# Swapping side chains on a nanobody against a phage connector protein

The starting design is a nanobody (VHH) that sets all three CDR loops against a largely helical face of its target, a phage gp6-like head-tail connector protein from Eggerthellaceae.

Target: MADETLEILKASQIPSNVLLRHLRLDPDYVDDLEMQSVSAAYDAALSYVYERCGIDAAYADEHPDIAIAVLVLARDMYDNRSLYVDKSNVNRAAESILSCHDFNLI

Starting nanobody: DVQLQESGGGLVQAGGSLRLSCAASGSILNFFEIGWWRQAPGKEREFVARIGSSGNTELADSVKGRFTISIDSAENTLALQMNRLKPEDTAVYYCFADYAREYWGQGTQVTVSS

Structure prediction before any mutation:
């Protein structure tokens, strides 16, 4: 019996255990400082996606591919110790997804 | 393990107010998310309000403008201020926290009489 909530990942509602595993961290061994770093990377990725696409949480949560882009960006930010998207290091997989949801390009 | 304990539920007339509190055993400011969900009889548990990792708040559309969520860091408690209560707000209210895994309180009953 599958949990139907596990099939629909919502960008603004990604559980911390899913986020931690995506970042290659073990939820059983995370301390407060690590959790703070993970939270900062996730928040930065969400903010980037909202601004980049001109969307809000409601729209993002209805599109599972955006959730994947958020996870990819959060991992990049966490791994590079950067809470900003560097234009010289744009993640192509995330941008491929986000370009399909860009409401700023009018 | 994080333990959560709700308080403040009760019976109130429609249009009235209640304030729920949730005490946590761990530091609330370190949680990835903390919030409130509710479950009415015969219905699925539904989202009410949350405070995310950035400190941003989100409320369900059905309660926007009527409910306010806040953290009292000195008391290490989460609060839900519920104003202009309606009979459809009647439910068991659960405190919820996400810190590497999900934690739930045992719930507090809110009953709104018409």

Numbering is sequential along each chain, not by antibody convention. In CDR1, Phe32 nestles among the target's Ser16, Leu19, Met35, Ser39 and Tyr42. CDR2 meets target Asp43, while CDR3 reaches target Ser16, Asp28, Asp32 and Met35.

All structures and effects of swaps here come from structure prediction, not measurement. Each mutant is built on and compared with the incumbent, the best design so far.

## Phe32Tyr + Asp98Asn

Binder Phe32 fills its niche, and Asp98 hydrogen-bonds to the side chain and backbone of target Ser16. What follows from adding a hydroxyl to one and neutralizing the other?

Prediction: Binding is greatly reduced. The mutant cannot be placed reliably, and this pairing cannot show which swap is responsible.

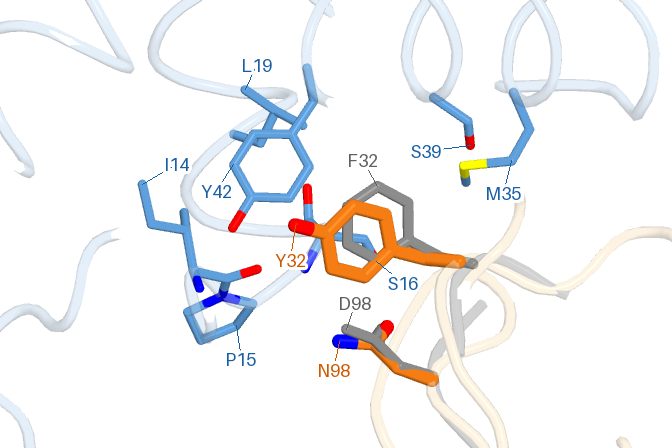
Phe32Tyr + Asp98Asn laid onto the earlier pose near target Ser16, Met35 and Tyr42, with old side chains gray, new ones orange and target residues blue. Throughout, dashed lines are the polar contacts of just the one model drawn; the text counts only contacts that most of the models share.

## Ser53Arg

In CDR2, Ser53 touches target Ser39 and hydrogen-bonds to target Asp43. How does a long, positive side chain fare?

Prediction: Binding is improved, and this mutant becomes the incumbent. Arg53 forms a salt bridge with Asp43 and lies against target Tyr42 and Leu46, so both charge and reach probably help. Nearby, binder Ser54 and Asn56 gain hydrogen bonds to target Tyr50 and Ser12, respectively.

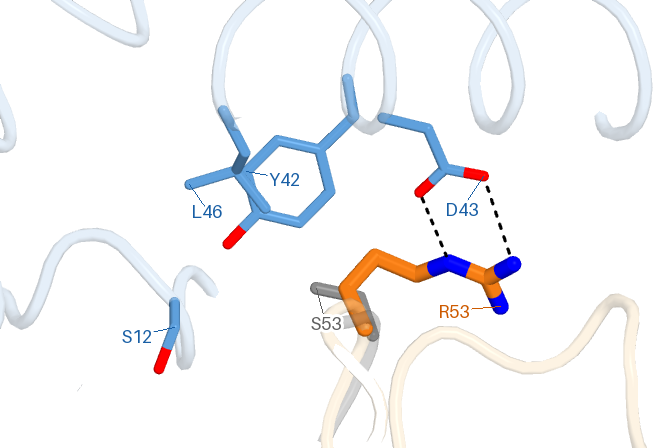
Ser53Arg near target Tyr42, Asp43 and Leu46, with the old binder laid onto the new pose.

## Arg53Phe + Glu58Lys

Binder Arg53 pairs with target Asp43, and Glu58 hydrogen-bonds to target Gln13. What do an aromatic ring and a charge reversal do?

Prediction: The pair is computed to be highly unfavorable, leaving no dependable binding arrangement. Phenylalanine cannot form the salt bridge, a plausible cost, but Glu58Lys may also contribute.

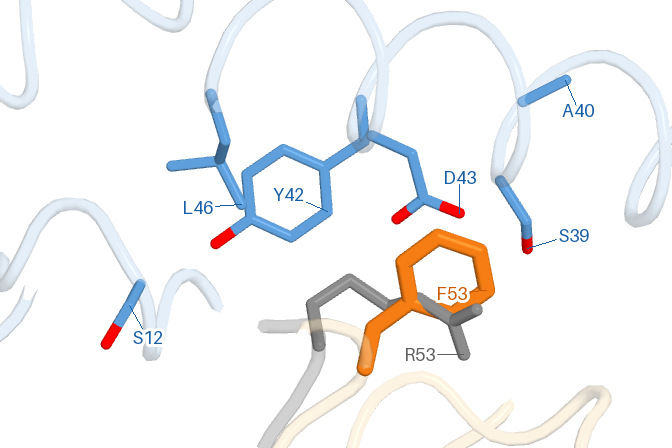
Arg53Phe laid onto the earlier pose near target Tyr42, Asp43 and Leu46.

## Phe32Tyr

The binder's Phe32 ring now also touches target Val38. What does the hydroxyl do by itself?

Prediction: Binding is essentially unchanged, and the incumbent stays. Tyr32 keeps most ring contacts and hydrogen-bonds to target Ser39, while the pose shifts and some CDR2 contacts go. This points toward Asp98Asn as the trouble in the earlier pair, although the background differs.

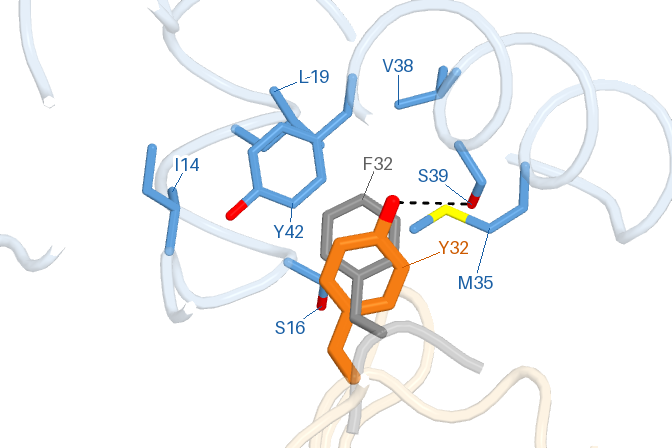
Phe32Tyr among target Leu19, Met35, Ser39 and Tyr42.

## Arg101Met

Arg101 in CDR3, initially salt-bridged to target Asp28, now only grazes it and target Ser16 and Pro27. Does its charge matter?

Prediction: The swap is predicted to diminish binding. Met101 is just as peripheral, so direct contacts do not explain the drop. Longer-range attraction to Asp28 may be lost.

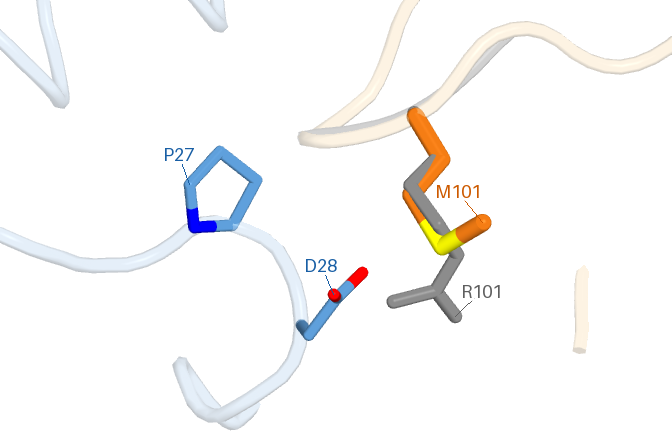
Arg101Met beside target Pro27 and Asp28.

## Arg50Asn

Arg50 in CDR2 only brushes target Gln13. What happens with a shorter, neutral residue?

Prediction: Binding stays about level, and the swap is not kept. Asn50 also skims Gln13, suggesting that this position contributes little.

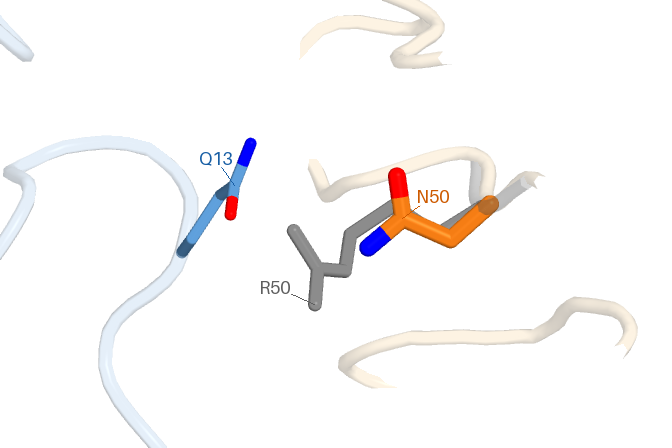
Arg50Asn beside target Gln13.

## Asn56Ser + Arg101Glu

Binder Asn56 hydrogen-bonds to target Ser12 and touches target Ala57, while Arg101 lies near target Asp28. What comes of shortening the first and making the second negative?

Prediction: Together they are predicted to destabilize the complex. Ser56 keeps the hydrogen bond but loses Ala57, and Glu101 brings a negative charge close to Asp28. Repulsion would fit the methionine result, though neither swap is isolated.

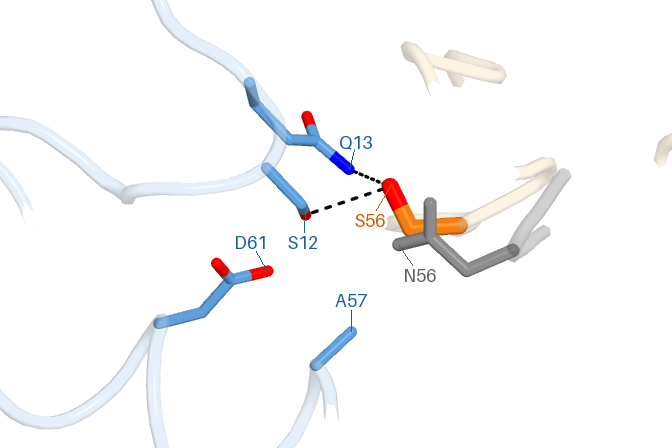
Asn56Ser near target Ser12, Gln13 and Ala57.

## Phe32His

Binder Phe32 contacts the nonpolar side chains of target Leu19, Met35 and Val38. How does a smaller, polar ring compare?

Prediction: Binding is reduced. His32 hydrogen-bonds to the backbone of target Ile14 and touches Pro15, Ser16 and Tyr42, but leaves that nonpolar cluster. Since tyrosine is tolerated, the niche seems to prefer a larger, more hydrophobic ring.

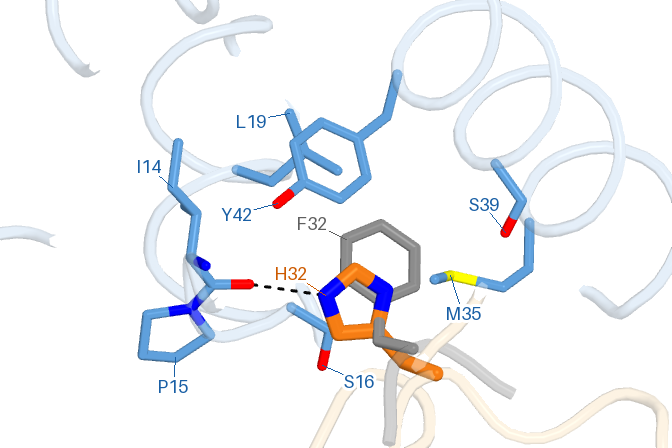
Phe32His among target Ile14, Pro15, Leu19, Met35 and Tyr42.

## Tyr99Asp

Tyr99 in CDR3 hydrogen-bonds to target Asp32 and rests against target Met35. What is the effect of a short acid here?

Prediction: The swap is predicted to destabilize the complex severely, and no trustworthy pose emerges. Aspartate removes the ring and would bring like charges together near Asp32, and both probably hurt.

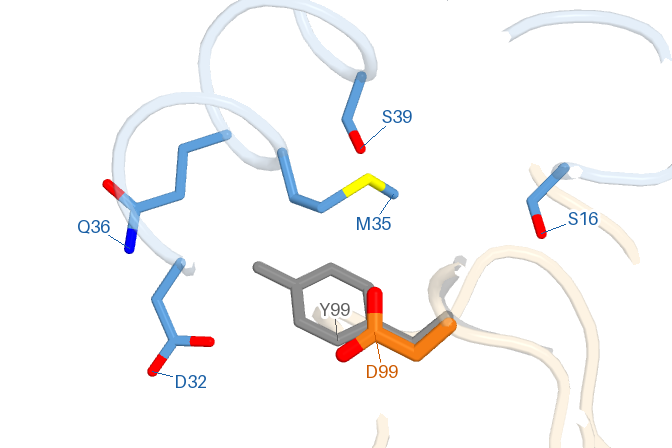
Tyr99Asp near target Asp32 and Met35.

## Gly52Phe

Gly52 in CDR2 has no side chain and scarcely reaches target Ser12. What does adding a bulky ring do?

Prediction: It is predicted to boost binding, giving a new incumbent. Phe52 settles against target Gln13, apparently filling unused space. Binder Arg53 loses touch with target Tyr42 and Leu46 but keeps its salt bridge.

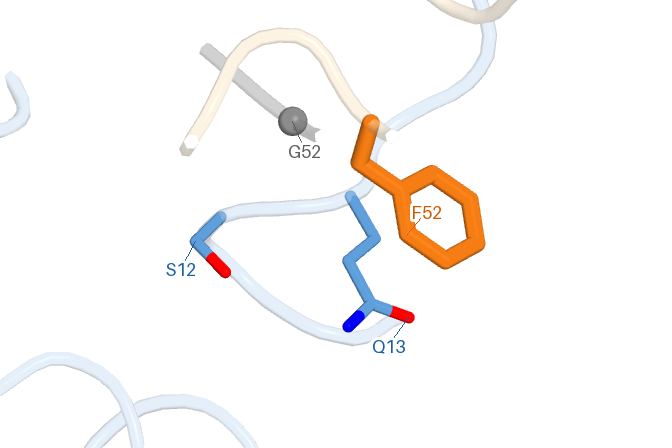
Gly52Phe beside target Ser12 and Gln13.

## Tyr99Phe

Binder Tyr99 hydrogen-bonds to target Asp32 and contacts target Met35. How does the ring fare without its hydroxyl?

Prediction: Binding is reduced. Phe99 retains Met35 but loses Asp32. The drop is milder than with aspartate, suggesting that ring and hydroxyl both contribute.

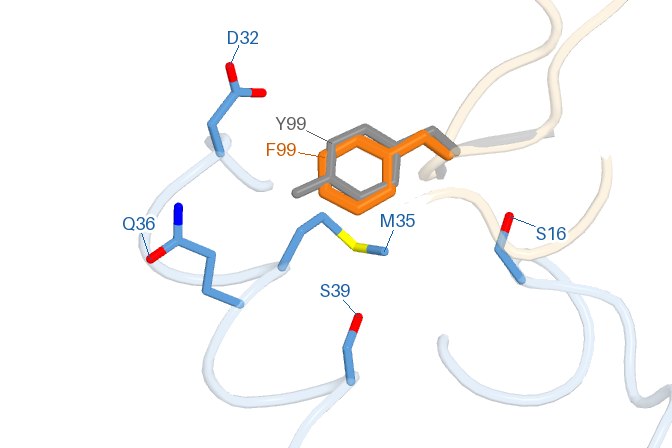
Tyr99Phe near target Asp32 and Met35.

## Ser54Thr

Ser54 in CDR2 now makes only glancing contact with target Ser12. Does an extra methyl group register?

Prediction: Binding is about the same, so the incumbent stands. Thr54 touches Ser12 and hydrogen-bonds to its backbone, yet these added contacts bring no clear benefit.

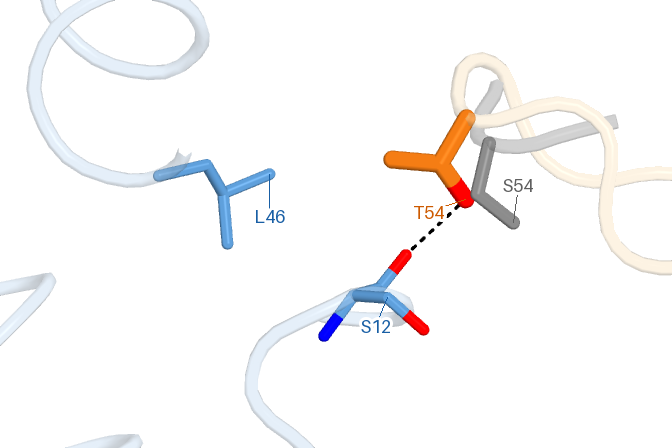
Ser54Thr near target Ser12 and Leu46.

## Ser54Met + Asn56Val

Binder Ser54 sits loosely by target Ser12, and Asn56 by target Gln13 and Asp61. What if both become nonpolar?

Prediction: The pair is computed to be favorable and is carried forward. Met54 lies along target Asp43 and Leu46, and Val56 meets target Ser12 and Ala57. Binder Phe32 also picks up target Pro15 and regains Val38. Burying more nonpolar surface is the likely reason, but the credit cannot be divided.

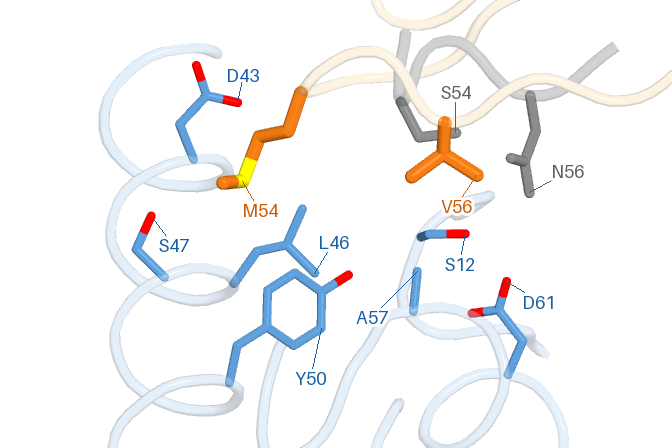
Ser54Met + Asn56Val near target Ser12, Asp43, Leu46 and Ala57.

## Asp98Ala

Asp98 in CDR3 hydrogen-bonds to both the side chain and backbone of target Ser16. What happens when only a methyl group remains?

Prediction: Binding falls sharply. Ala98 hardly reaches Ser16, and binder Ala100 loses its backbone hydrogen bond there, although Tyr99 gains one. The carboxylate probably anchors the loop at the start of this target helix, where backbone NH groups are typically available.

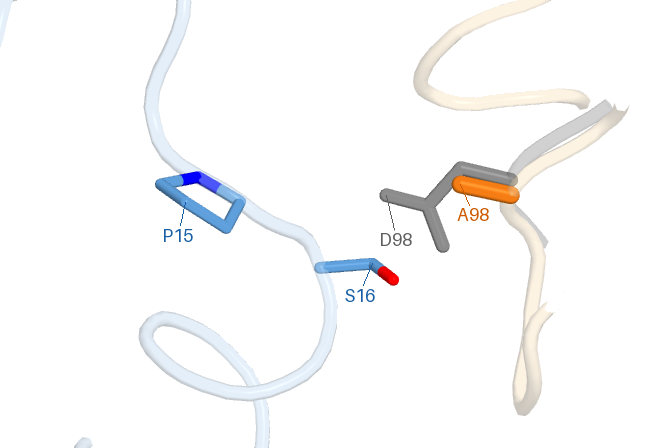
Asp98Ala beside target Pro15 and Ser16.

## Asn30Ser + Glu58Asp

Binder Asn30 hydrogen-bonds through its backbone to target Ser39, and Glu58 is now only faintly in contact with target Gln13. What does shortening both do?

Prediction: Binding is effectively unchanged, and neither swap is kept. Ser30 preserves the backbone bond and touches target Gln36, while Asp58 has no lasting target contact. Neither original side chain seems crucial.

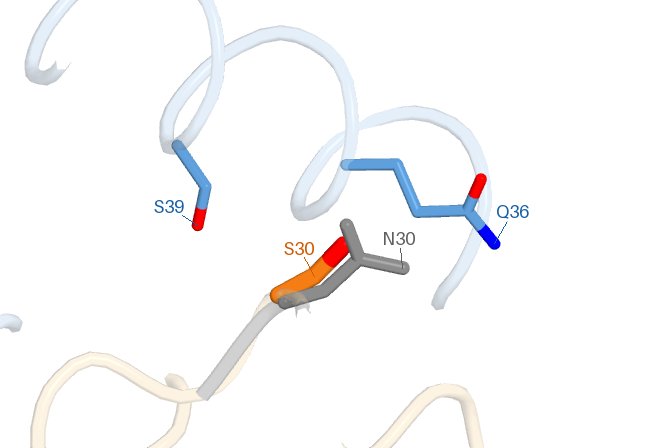
Asn30Ser near target Gln36 and Ser39.

## Asp98Gly

Binder Asp98 still holds target Ser16. How does flexible glycine perform in its place?

Prediction: This swap is predicted to diminish binding greatly. Gly98 makes almost no contact, and binder Tyr99 loses its bond to the backbone of target Asp32 while gaining one to Ser16. As with alanine, the missing carboxylate is the likely cause.

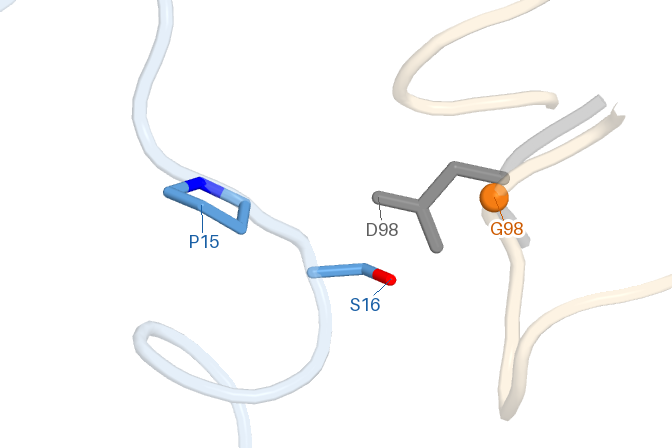
Asp98Gly beside target Pro15 and Ser16.

## The resulting design and what the target wants

The overall best design carries Gly52Phe + Ser53Arg + Ser54Met + Asn56Val, all in CDR2. Its interface is modelled with confidence, and predicted binding is greatly improved over the start.

Final nanobody: DVQLQESGGGLVQAGGSLRLSCAASGSILNFFEIGWWRQAPGKEREFVARIFRMGVTELADSVKGRFTISIDSAENTLALQMNRLKPEDTAVYYCFADYAREYWGQGTQVTVSS

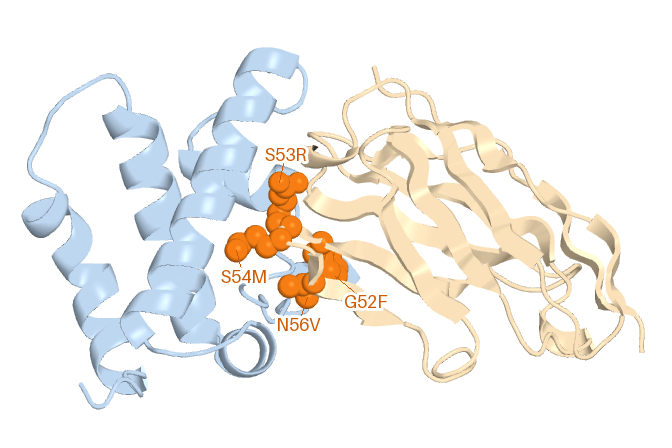
The whole final complex, with the target pale blue, the binder pale orange and side chains that differ from the start as orange spheres.

The predictions favor a core built on binder positions 32, 98 and 99. Position 32 suits phenylalanine or tyrosine, against target Leu19, Met35 and Tyr42. Position 98 needs aspartate to hold target Ser16, and position 99 prefers tyrosine, with its ring on target Met35 and its hydroxyl toward target Asp32.

In CDR2, they favor a ring at 52 against target Gln13, arginine at 53 opposite target Asp43, and a nonpolar pair at 54 and 56 reaching target Leu46 and Ala57. Arginine is also preferred at binder position 101, near target Asp28, while binder positions 30, 50 and 58 tolerate the shorter replacements tried.

They argue against histidine at binder position 32, trimming the binder's Asp98 or Tyr99, and placing acids near the target's Asp28 or Asp32. An extra hydrogen bond alone does not guarantee better predicted binding.